The target is an HD domain-containing protein. Its binding site spans several helices and loops, combining a largely acidic surface with a few basic residues and a hydrophobic patch.

Target sequence: MINRLHMAMIELYKGDAKRIQHFCKVHSYAKLIAQMENVDDKCLFIIETAALTHDIGIHTCEEKYGECGGKLQEKEGPAIAAGLLDRLGFDSEVSERVQYLIGHHHTYNNIDGIDYQILVEADFLVNICDDNLTKDAALKAYNNIFKTESGKKICQEMFGL

The starting design is an 84-residue minibinder that meets this site mainly through helices 1 and 3.

Starting sequence: MHKEYEKRREKAKKAFALFLKWAENKISEEEFKKELKKILRGFNKLDLITALSYFDDKAVYVAGNEDKYDIAKDLIKEFLEKFN

The two are predicted to dock like this:
């Protein structure tokens, strides 16, 4: 099911190579961290699904508002993900958790659960690079956001911390 | 359409990169304000809105520099007020 979801996201974002590469990279890091943290199979499935779909609201935000900040993505993304996941035959429990994660993926206070934490960490690893942020900025994210042992190690290695 | 947003986001990145130089003490407050105003004169209303949104999304990276961050955002808001 994950491969079908990945292809569906590529099709939905046809022509937007940067966004397609972004959710591919976030998925790769989220899966790696989840496996190294030994999460159970259901948790891993939620993490992989959320990683692939977390930015699903971006094109709708651009069309509606002319911009796509984190709060607008949290507002618009969940319903779009619900529709896609339903069409692909995902369990309602998985879809509801993924919608919650999408609706909070730019909200970093009171992170609720290991799946949410891992998604946030994976997204930071990719965004620090894609936004060309500094080593000092990476250090601040490391100190304030990263909690998993695996996510911390990857962040340290990627950014020379 | 997403191409237009990407252009605005690239402008926002430029403003935030300049802020990071000031936050990291690589340029003075005077140099920062001068260069930021120069950048912002080329921004339209949507560019300024996108820049504020970008700064909000990057707030996690500014721990310990909140006063500088507030000054930077206030300058962007000042430019945005010229359109209303």
């Amino acid at each position: 099911m994950i491969n079908r979801l990945h292809m569906a996201m590529i099709e939905l974002y046809k022509g937007d190579a940067k966004r397609i590469q972004h959710f591919c990279k976030v998925h790769s890091y989220a899966k790696l961290i989840a496996q190294m943290e030994n999460v159970d199979d259901k948790c891993l499935f939620i993490i992989e699904t959320a990683a692939l779909t977390h930015d699903i609201g971006i094109h709708t935000c651009e069309e509606k508002y002319g911009e796509c900040g984190g709060k607008l993505q949290e507002k618009e993304g969940p319903a779009i993900a619900a529709g896609l996941l339903d069409r692909l035959g995902f369990d309602s429990e998985v879809s509801e958790r993924v919608q919650y994660l999408i609706g909070h993926h730019h909200t970093y206070n009171n992170i609720d659960g290991i799946d949410y934490q891992i998604l946030v960490e994976a997204d930071f690893l990719v965004n620090i690079c894609d936004d060309n942020l500094t080593k000092d900025a990476a250090l601040k994210a490391y100190n304030n956001i990263f909690k998993t042992e695996s996510g911390k190690k990857i962040c340290q290695e990627m950014f020379g911390l | 359409m997403h191409k237009e947003y990407e252009k605005r986001r690239e402008k926002a990145k430029k403003a935030f990169a300049l802020f990071l130089k000031w936050a990291e003490n690589k340029i003075s407050e005077e140099e920062f304000k001068k260069e930021l105003k120069k950048i912002l004169r080329g921004f339209n209303k949507l560019d300024l809105i996108t820049a504020l949104s970008y700064f909000d999304d990057k707030a996690v990276y500014v721990a310990g520099n909140e006063d500088k961050y507030d000054i930077a955002k206030d300058l962007i808001k000042e430019f945005l007020e010229k359109f209303n």

All structures and effects on binding here are computed, so they are plausible estimates rather than measurements. Each variant is built on the current lead, initially the starting design, and compared with it. Replacements are always in the binder.

## Positions 24 and 63

Glu24 in helix 1 hydrogen-bonds to target Thr134 and lies against the like-charged Asp136, while the backbone of loop residue Ala63 bonds to target Lys140. Is my colleague right to expect poorer binding from Glu24 to Gln with Ala63 to Tyr?

Prediction: Yes, modelled binding is far poorer. Both hydrogen bonds survive, but binder positions 20 and 24 no longer rest against target Thr134, and binder Lys58 loses its packing with target Asp131. Looser packing may outweigh any relief of charge repulsion.

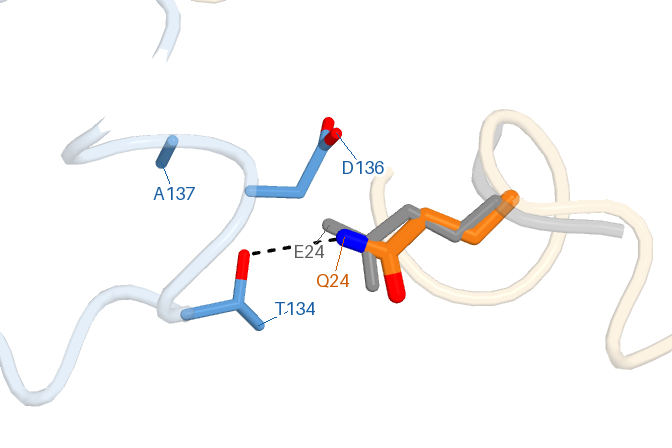
Glu24 to Gln beside target Thr134, Asp136 and Ala137, with the old side chain gray, the new one orange and target residues blue. Here and below, any dashes link polar atoms that lie close in one sampled model; some don't hold up in repeat predictions, and the text doesn't count them.

## Positions 2 and 53

His2 in helix 1 touches target Asp16, and Ser53 in helix 3 hydrogen-bonds to target Glu67. How do His2 to Tyr and Ser53 to Asn change predicted affinity?

Prediction: They probably leave it about the same, and the current lead stays. Both new residues keep the old contacts, suggesting they fill similar roles. Binder Arg8 and Thr50 gain interactions with target Glu67, without evident benefit.

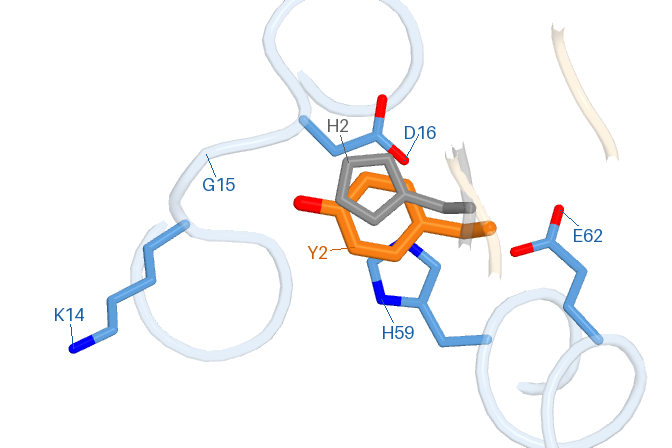
His2 to Tyr near target Asp16, His59 and Glu62.

## Positions 16 and 20

In helix 1, Phe16 leans on target Leu133 and Leu20 on target Thr134. Does Phe16 to Asn with Leu20 to Met sacrifice modelled binding strength?

Prediction: Yes, a great deal of it. Neither new residue holds a lasting target contact. Small, polar asparagine is probably a poor partner for leucine, and flexible methionine may settle less readily.

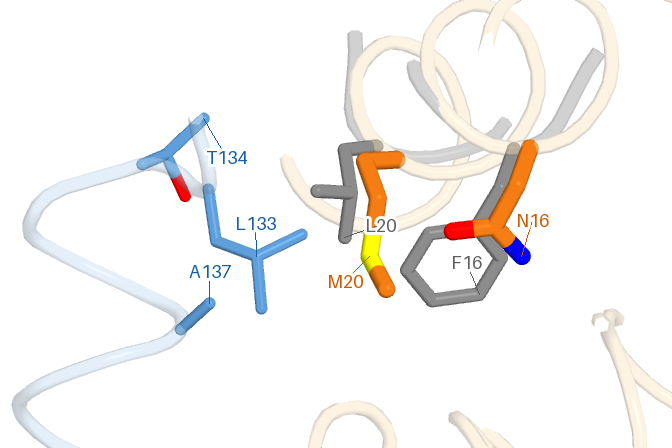
Phe16 to Asn and Leu20 to Met, with target Leu133, Thr134 and Ala137.

## Positions 13 and 54

Lys13 in helix 1 forms a salt bridge with target Asp131 and bonds to the backbone of target Asp130. Tyr54 in helix 3 also touches Asp131. Should we expect weaker binding from Lys13 to Leu with Tyr54 to Arg, as my colleague thinks?

Prediction: Yes, computed binding is weaker. Leu13 still touches Asp131 but cannot make either polar interaction, a likely cost. Arg54 only grazes target Cys68 and Gly69 and supplies no substitute salt bridge.

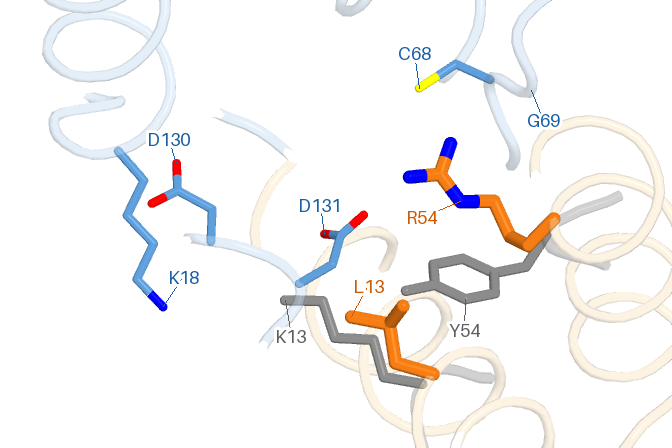
Lys13 to Leu and Tyr54 to Arg, with target Cys68, Gly69, Asp130 and Asp131.

## Positions 16 and 54

The binder's Phe16 and Tyr54 lie against target Leu133 and Asp131, respectively. What do Phe16 to Leu and Tyr54 to Glu do to predicted affinity?

Prediction: They probably lower it sharply. The variant cannot be placed reliably on the target, so its contacts are unknown. Repulsion between Glu54 and target Asp131 is plausible, as is poorer packing without the two rings.

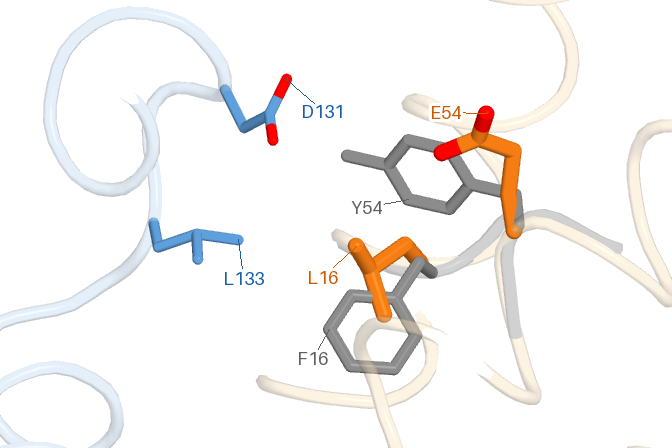
Phe16 to Leu and Tyr54 to Glu, overlaid on the current lead's pose beside target Asp131 and Leu133.

## Positions 46 and 54

In helix 3, Leu46 has no stable target contact, while Tyr54 meets target Asp131. Does Leu46 to Gln with Tyr54 to Phe give up predicted strength?

Prediction: No, modelled strength improves, and this becomes the current lead. Phe54 keeps the Asp131 contact, so the hydroxyl seems dispensable. Gln46 brushes target Glu67, which gains interactions with binder Arg8, Ile49 and Thr50 while losing its bond to Ser53. Either replacement could account for the gain.

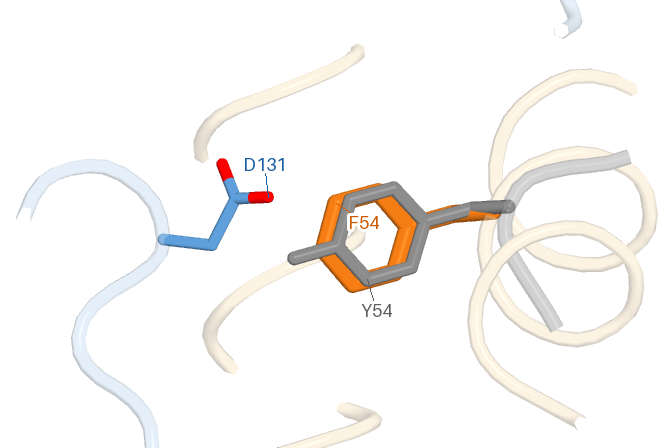
Tyr54 to Phe beside target Asp131.

## Positions 20 and 24

Binder Leu20 now touches target Leu133 and Thr134, and Glu24 hydrogen-bonds to that threonine. My colleague expects Leu20 to Ile with Glu24 to Met to weaken binding. Do you agree?

Prediction: Yes, computed binding is much weaker. Ile20 loses Leu133, and Met24 keeps its packing but not the hydrogen bond. Binder Val60 also parts from target Tyr108. Both leucine's shape and glutamate's polar tip may matter.

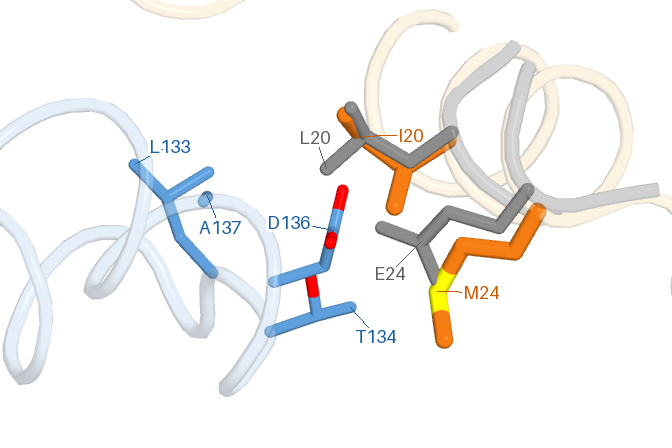
Leu20 to Ile and Glu24 to Met, with target Leu133, Thr134 and Asp136.

## Positions 24 and 57

Binder Glu24 bonds to target Thr134, while Asp57 in helix 3 sits against target Gly69 and bonds to the backbone of Gly70. How do Glu24 to Arg and Asp57 to Ser alter modelled affinity?

Prediction: They probably reduce it greatly. Arg24 touches Thr134 without a hydrogen bond and forms no salt bridge with target Asp136. Ser57 makes no steady contact, perhaps being too short to reach the target backbone.

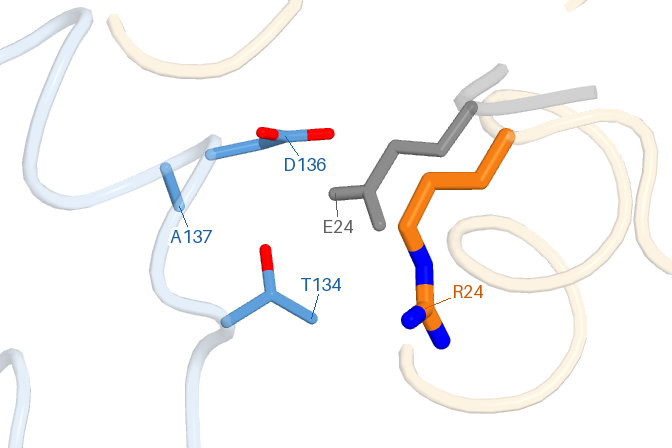
Glu24 to Arg near target Thr134, Asp136 and Ala137.

## Positions 6 and 50

Glu6 in helix 1 forms a salt bridge with target Arg19 but sits near the like-charged Glu62. Thr50 in helix 3 hydrogen-bonds to target Glu67. Does Glu6 to His with Thr50 to Ile cost predicted strength?

Prediction: No, computed strength rises, and both replacements join the current lead. His6 hydrogen-bonds to target Asp16 and rests against Lys18 and Arg19. Ile50 only skims target Gly66 and Glu67. Binder Arg8 lets go of that loop, while Tyr5, Gln46 and Ser53 gain hydrogen bonds to it. Less repulsion from Glu62 and the rearranged bonds may both help.

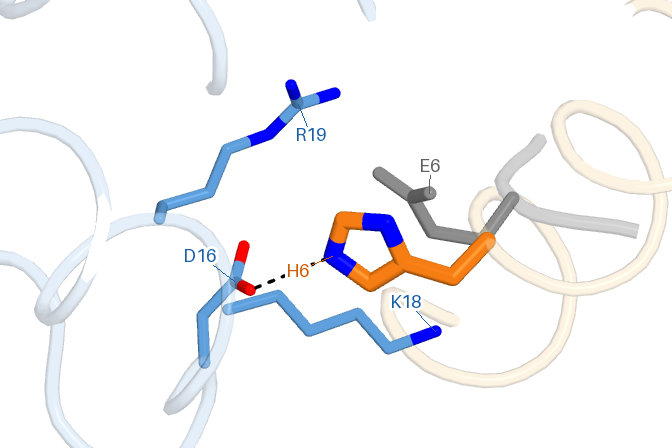
Glu6 to His among target Asp16, Lys18 and Arg19.

## Positions 9 and 54

Arg9 in helix 1, though close to target Arg19, forms a salt bridge with target Asp131, which binder Phe54 also touches. Is my colleague right to predict poorer binding for Arg9 to Gln with Phe54 to Gln?

Prediction: Yes, modelled binding is poorer. Gln9 hydrogen-bonds to Arg19, but neither glutamine holds Asp131. Binder Lys13 gains a salt bridge there, while Glu10 loses one with target Lys18. Removing both a charge and a ring beside Asp131 probably contributes.

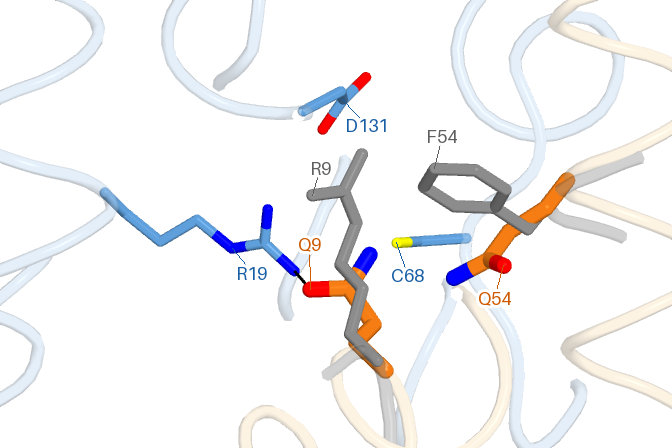
Arg9 to Gln and Phe54 to Gln, with target Arg19, Cys68 and Asp131.

## Positions 2 and 63

Binder His2 now touches target Asp16 and hydrogen-bonds to His59, and the binder's Ala63 backbone bonds to target Lys140. How does predicted affinity respond to His2 to Tyr with Ala63 to Pro?

Prediction: It probably changes little, so neither is kept. Tyr2 reproduces histidine's contacts, suggesting that either polar ring suits this position. Pro63 trades the backbone bond for packing against Lys140.

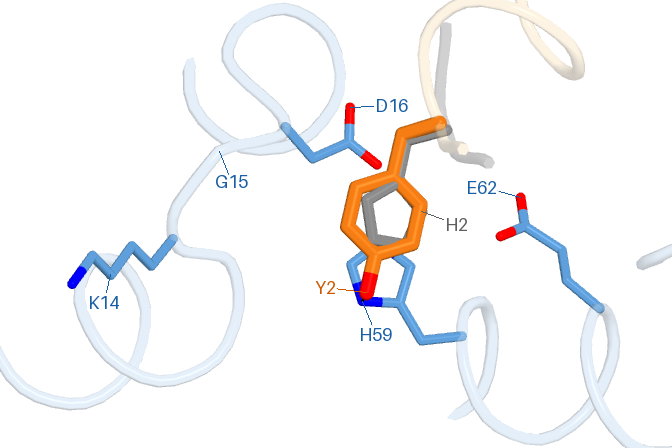
His2 to Tyr beside target Asp16, His59 and Glu62.

## Positions 20 and 60

Binder Leu20 contacts target Leu133 and Thr134, and Val60 in helix 3 nestles against target Tyr108, Phe124 and Ile145. Does Leu20 to Arg with Val60 to Trp sacrifice computed strength?

Prediction: Yes, the expected loss is large. No dependable bound arrangement emerges. Tryptophan may overcrowd the hydrophobic patch, and arginine would bring a charge next to Leu133.

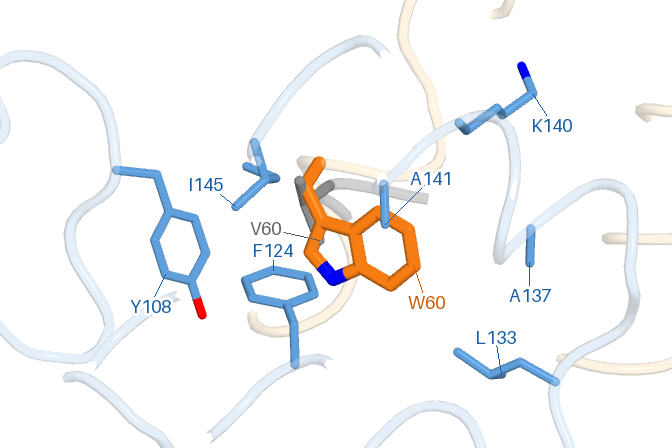
Val60 to Trp near target Tyr108, Phe124 and Ile145.

## Positions 1 and 19

Neither Met1, at the binder's tip, nor Phe19 in helix 1 steadily touches the target in the current lead. My colleague predicts weaker binding from Met1 to Ser with Phe19 to Leu. What is your opinion?

Prediction: Modelled binding is stronger, and this variant becomes the current lead. Neither new residue engages the target, but binder Lys13 gains a salt bridge with target Asp131, and Leu20 reaches target Ala137. The effect seems indirect, and the contacts do not reveal its origin.

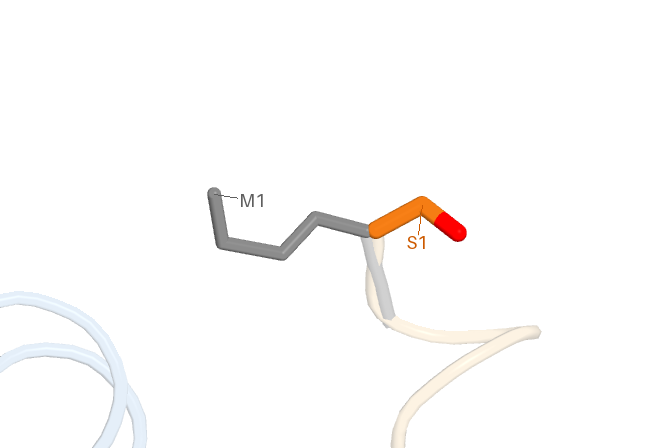
Met1 to Ser, with no target residue close enough to draw.

## Positions 16 and 49

Binder Phe16 rests on target Leu133, and Ile49 in helix 3 on target Glu67. How do Phe16 to His and Ile49 to Met change computed affinity?

Prediction: They probably leave it comparable, and the current lead stands. His16 only brushes Leu133, while Met49 shifts to target Gly66. New contacts from binder Tyr61 to target Asn127 and from Ala63 to target Asn144 may offset losses that include the Lys13 salt bridge.

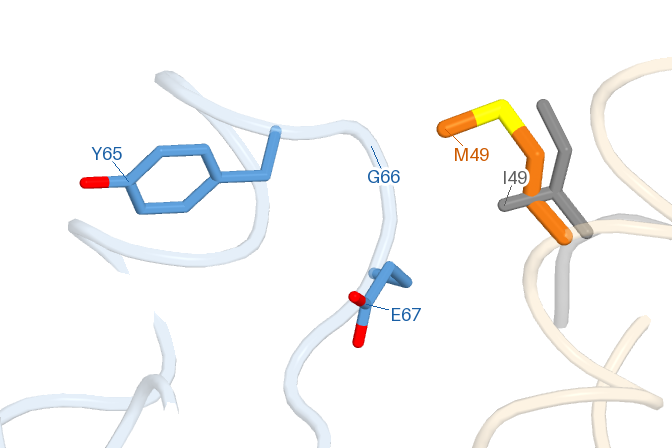
Ile49 to Met beside target Tyr65, Gly66 and Glu67.

## Positions 2 and 6

Binder His2 hydrogen-bonds to target His59, and His6 bonds to target Asp16 while touching Lys18 and Arg19. Does His2 to Ala with His6 to Lys forfeit predicted strength?

Prediction: Yes, modelled strength falls steeply. Ala2 touches only target Glu62, Lys6 finds no lasting partner, and binder Glu10 loses its salt bridge with target Lys18. Alanine's side chain cannot hydrogen-bond, and lysine is probably repelled by the target's basic pair.

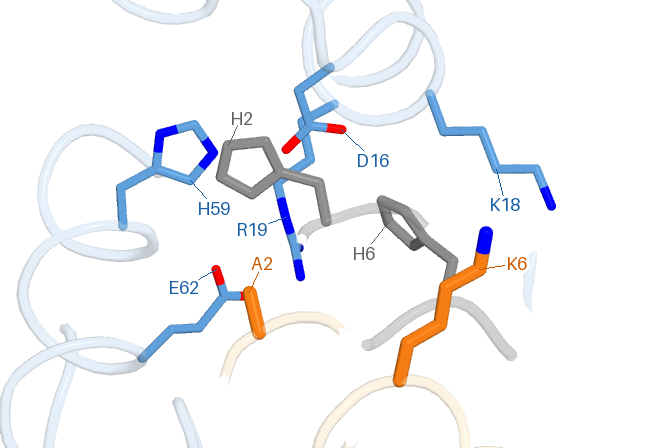
His2 to Ala and His6 to Lys, with target Asp16, Lys18, Arg19, His59 and Glu62.

## Positions 20 and 60 again

Binder Leu20 lies against target Thr134 and Ala137, and Val60 against target Phe124 and Ile145. Is Leu20 to Ile with Val60 to Ala expected to bind more poorly, as my colleague suspects?

Prediction: Yes, computed binding is poorer. Ile20 loses Ala137, and binder Glu24 loses its packing with Thr134. Ala60 keeps both partners but presumably fills the space less fully.

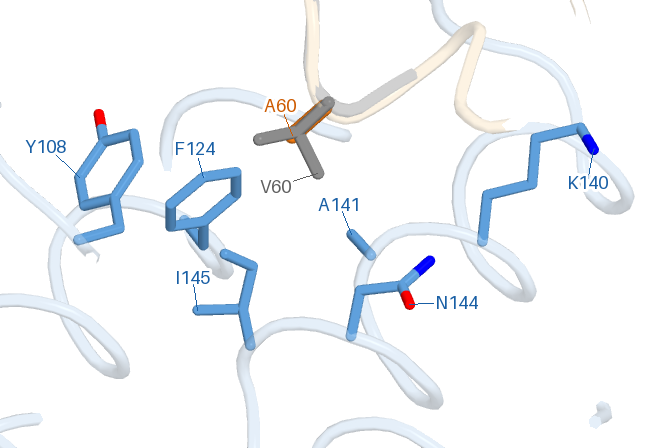
Val60 to Ala near target Phe124, Ala141 and Ile145.

## The resulting design

The best design overall carries Met1 to Ser, Glu6 to His, Phe19 to Leu, Leu46 to Gln, Thr50 to Ile and Tyr54 to Phe. It is predicted to bind far better than the starting design, and its interface is modelled with confidence.

Final sequence: SHKEYHKRREKAKKAFALLLKWAENKISEEEFKKELKKILRGFNKQDLIIALSFFDDKAVYVAGNEDKYDIAKDLIKEFLEKFN

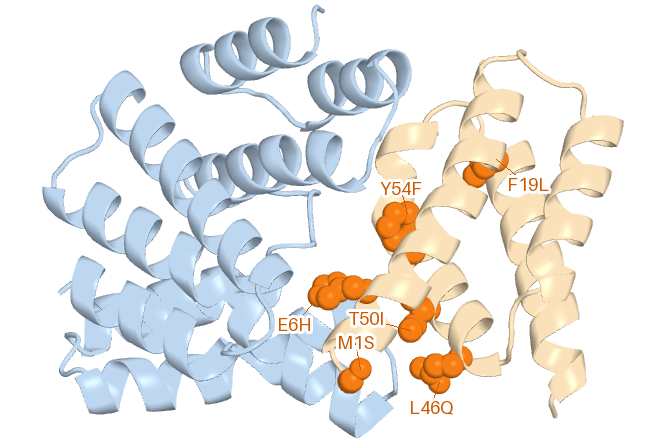
The whole final complex, with the target pale blue, the binder pale orange and side chains that differ from the start as orange spheres.

## What does this target want from a binder?

Because replacements come in pairs, preferences at single positions are inferences. Around target Asp131, the predictions favor positive side chains, supplied by binder Arg9, Lys13 and Lys58, together with phenylalanine at 54. Near target Asp16 they favor polar rings, histidine or tyrosine at binder position 2 and histidine at 6, with Glu10 pairing with target Lys18.

The favored hydrophobic contacts come from binder Phe16 against target Leu133, Leu20 against target Thr134 and Ala137, and Val60 against target Phe124 and Ile145. Histidine at 16 appears tolerable alongside Met49. Binder Tyr61, never varied, lies among target Phe124, Ile128 and Leu133. The preferred designs also keep hydrogen bonds from binder Glu24 to target Thr134 and from Asp57 to the backbone of target Gly70.

The predictions argue against charged or amide side chains at binder position 54, lysine at 6, losing the ring at 2 or 16, replacing Leu20 or Glu24, and exchanging Val60 for something much larger or smaller. Removing a nearby like charge is also a doubtful bargain when it costs a hydrogen bond or close packing.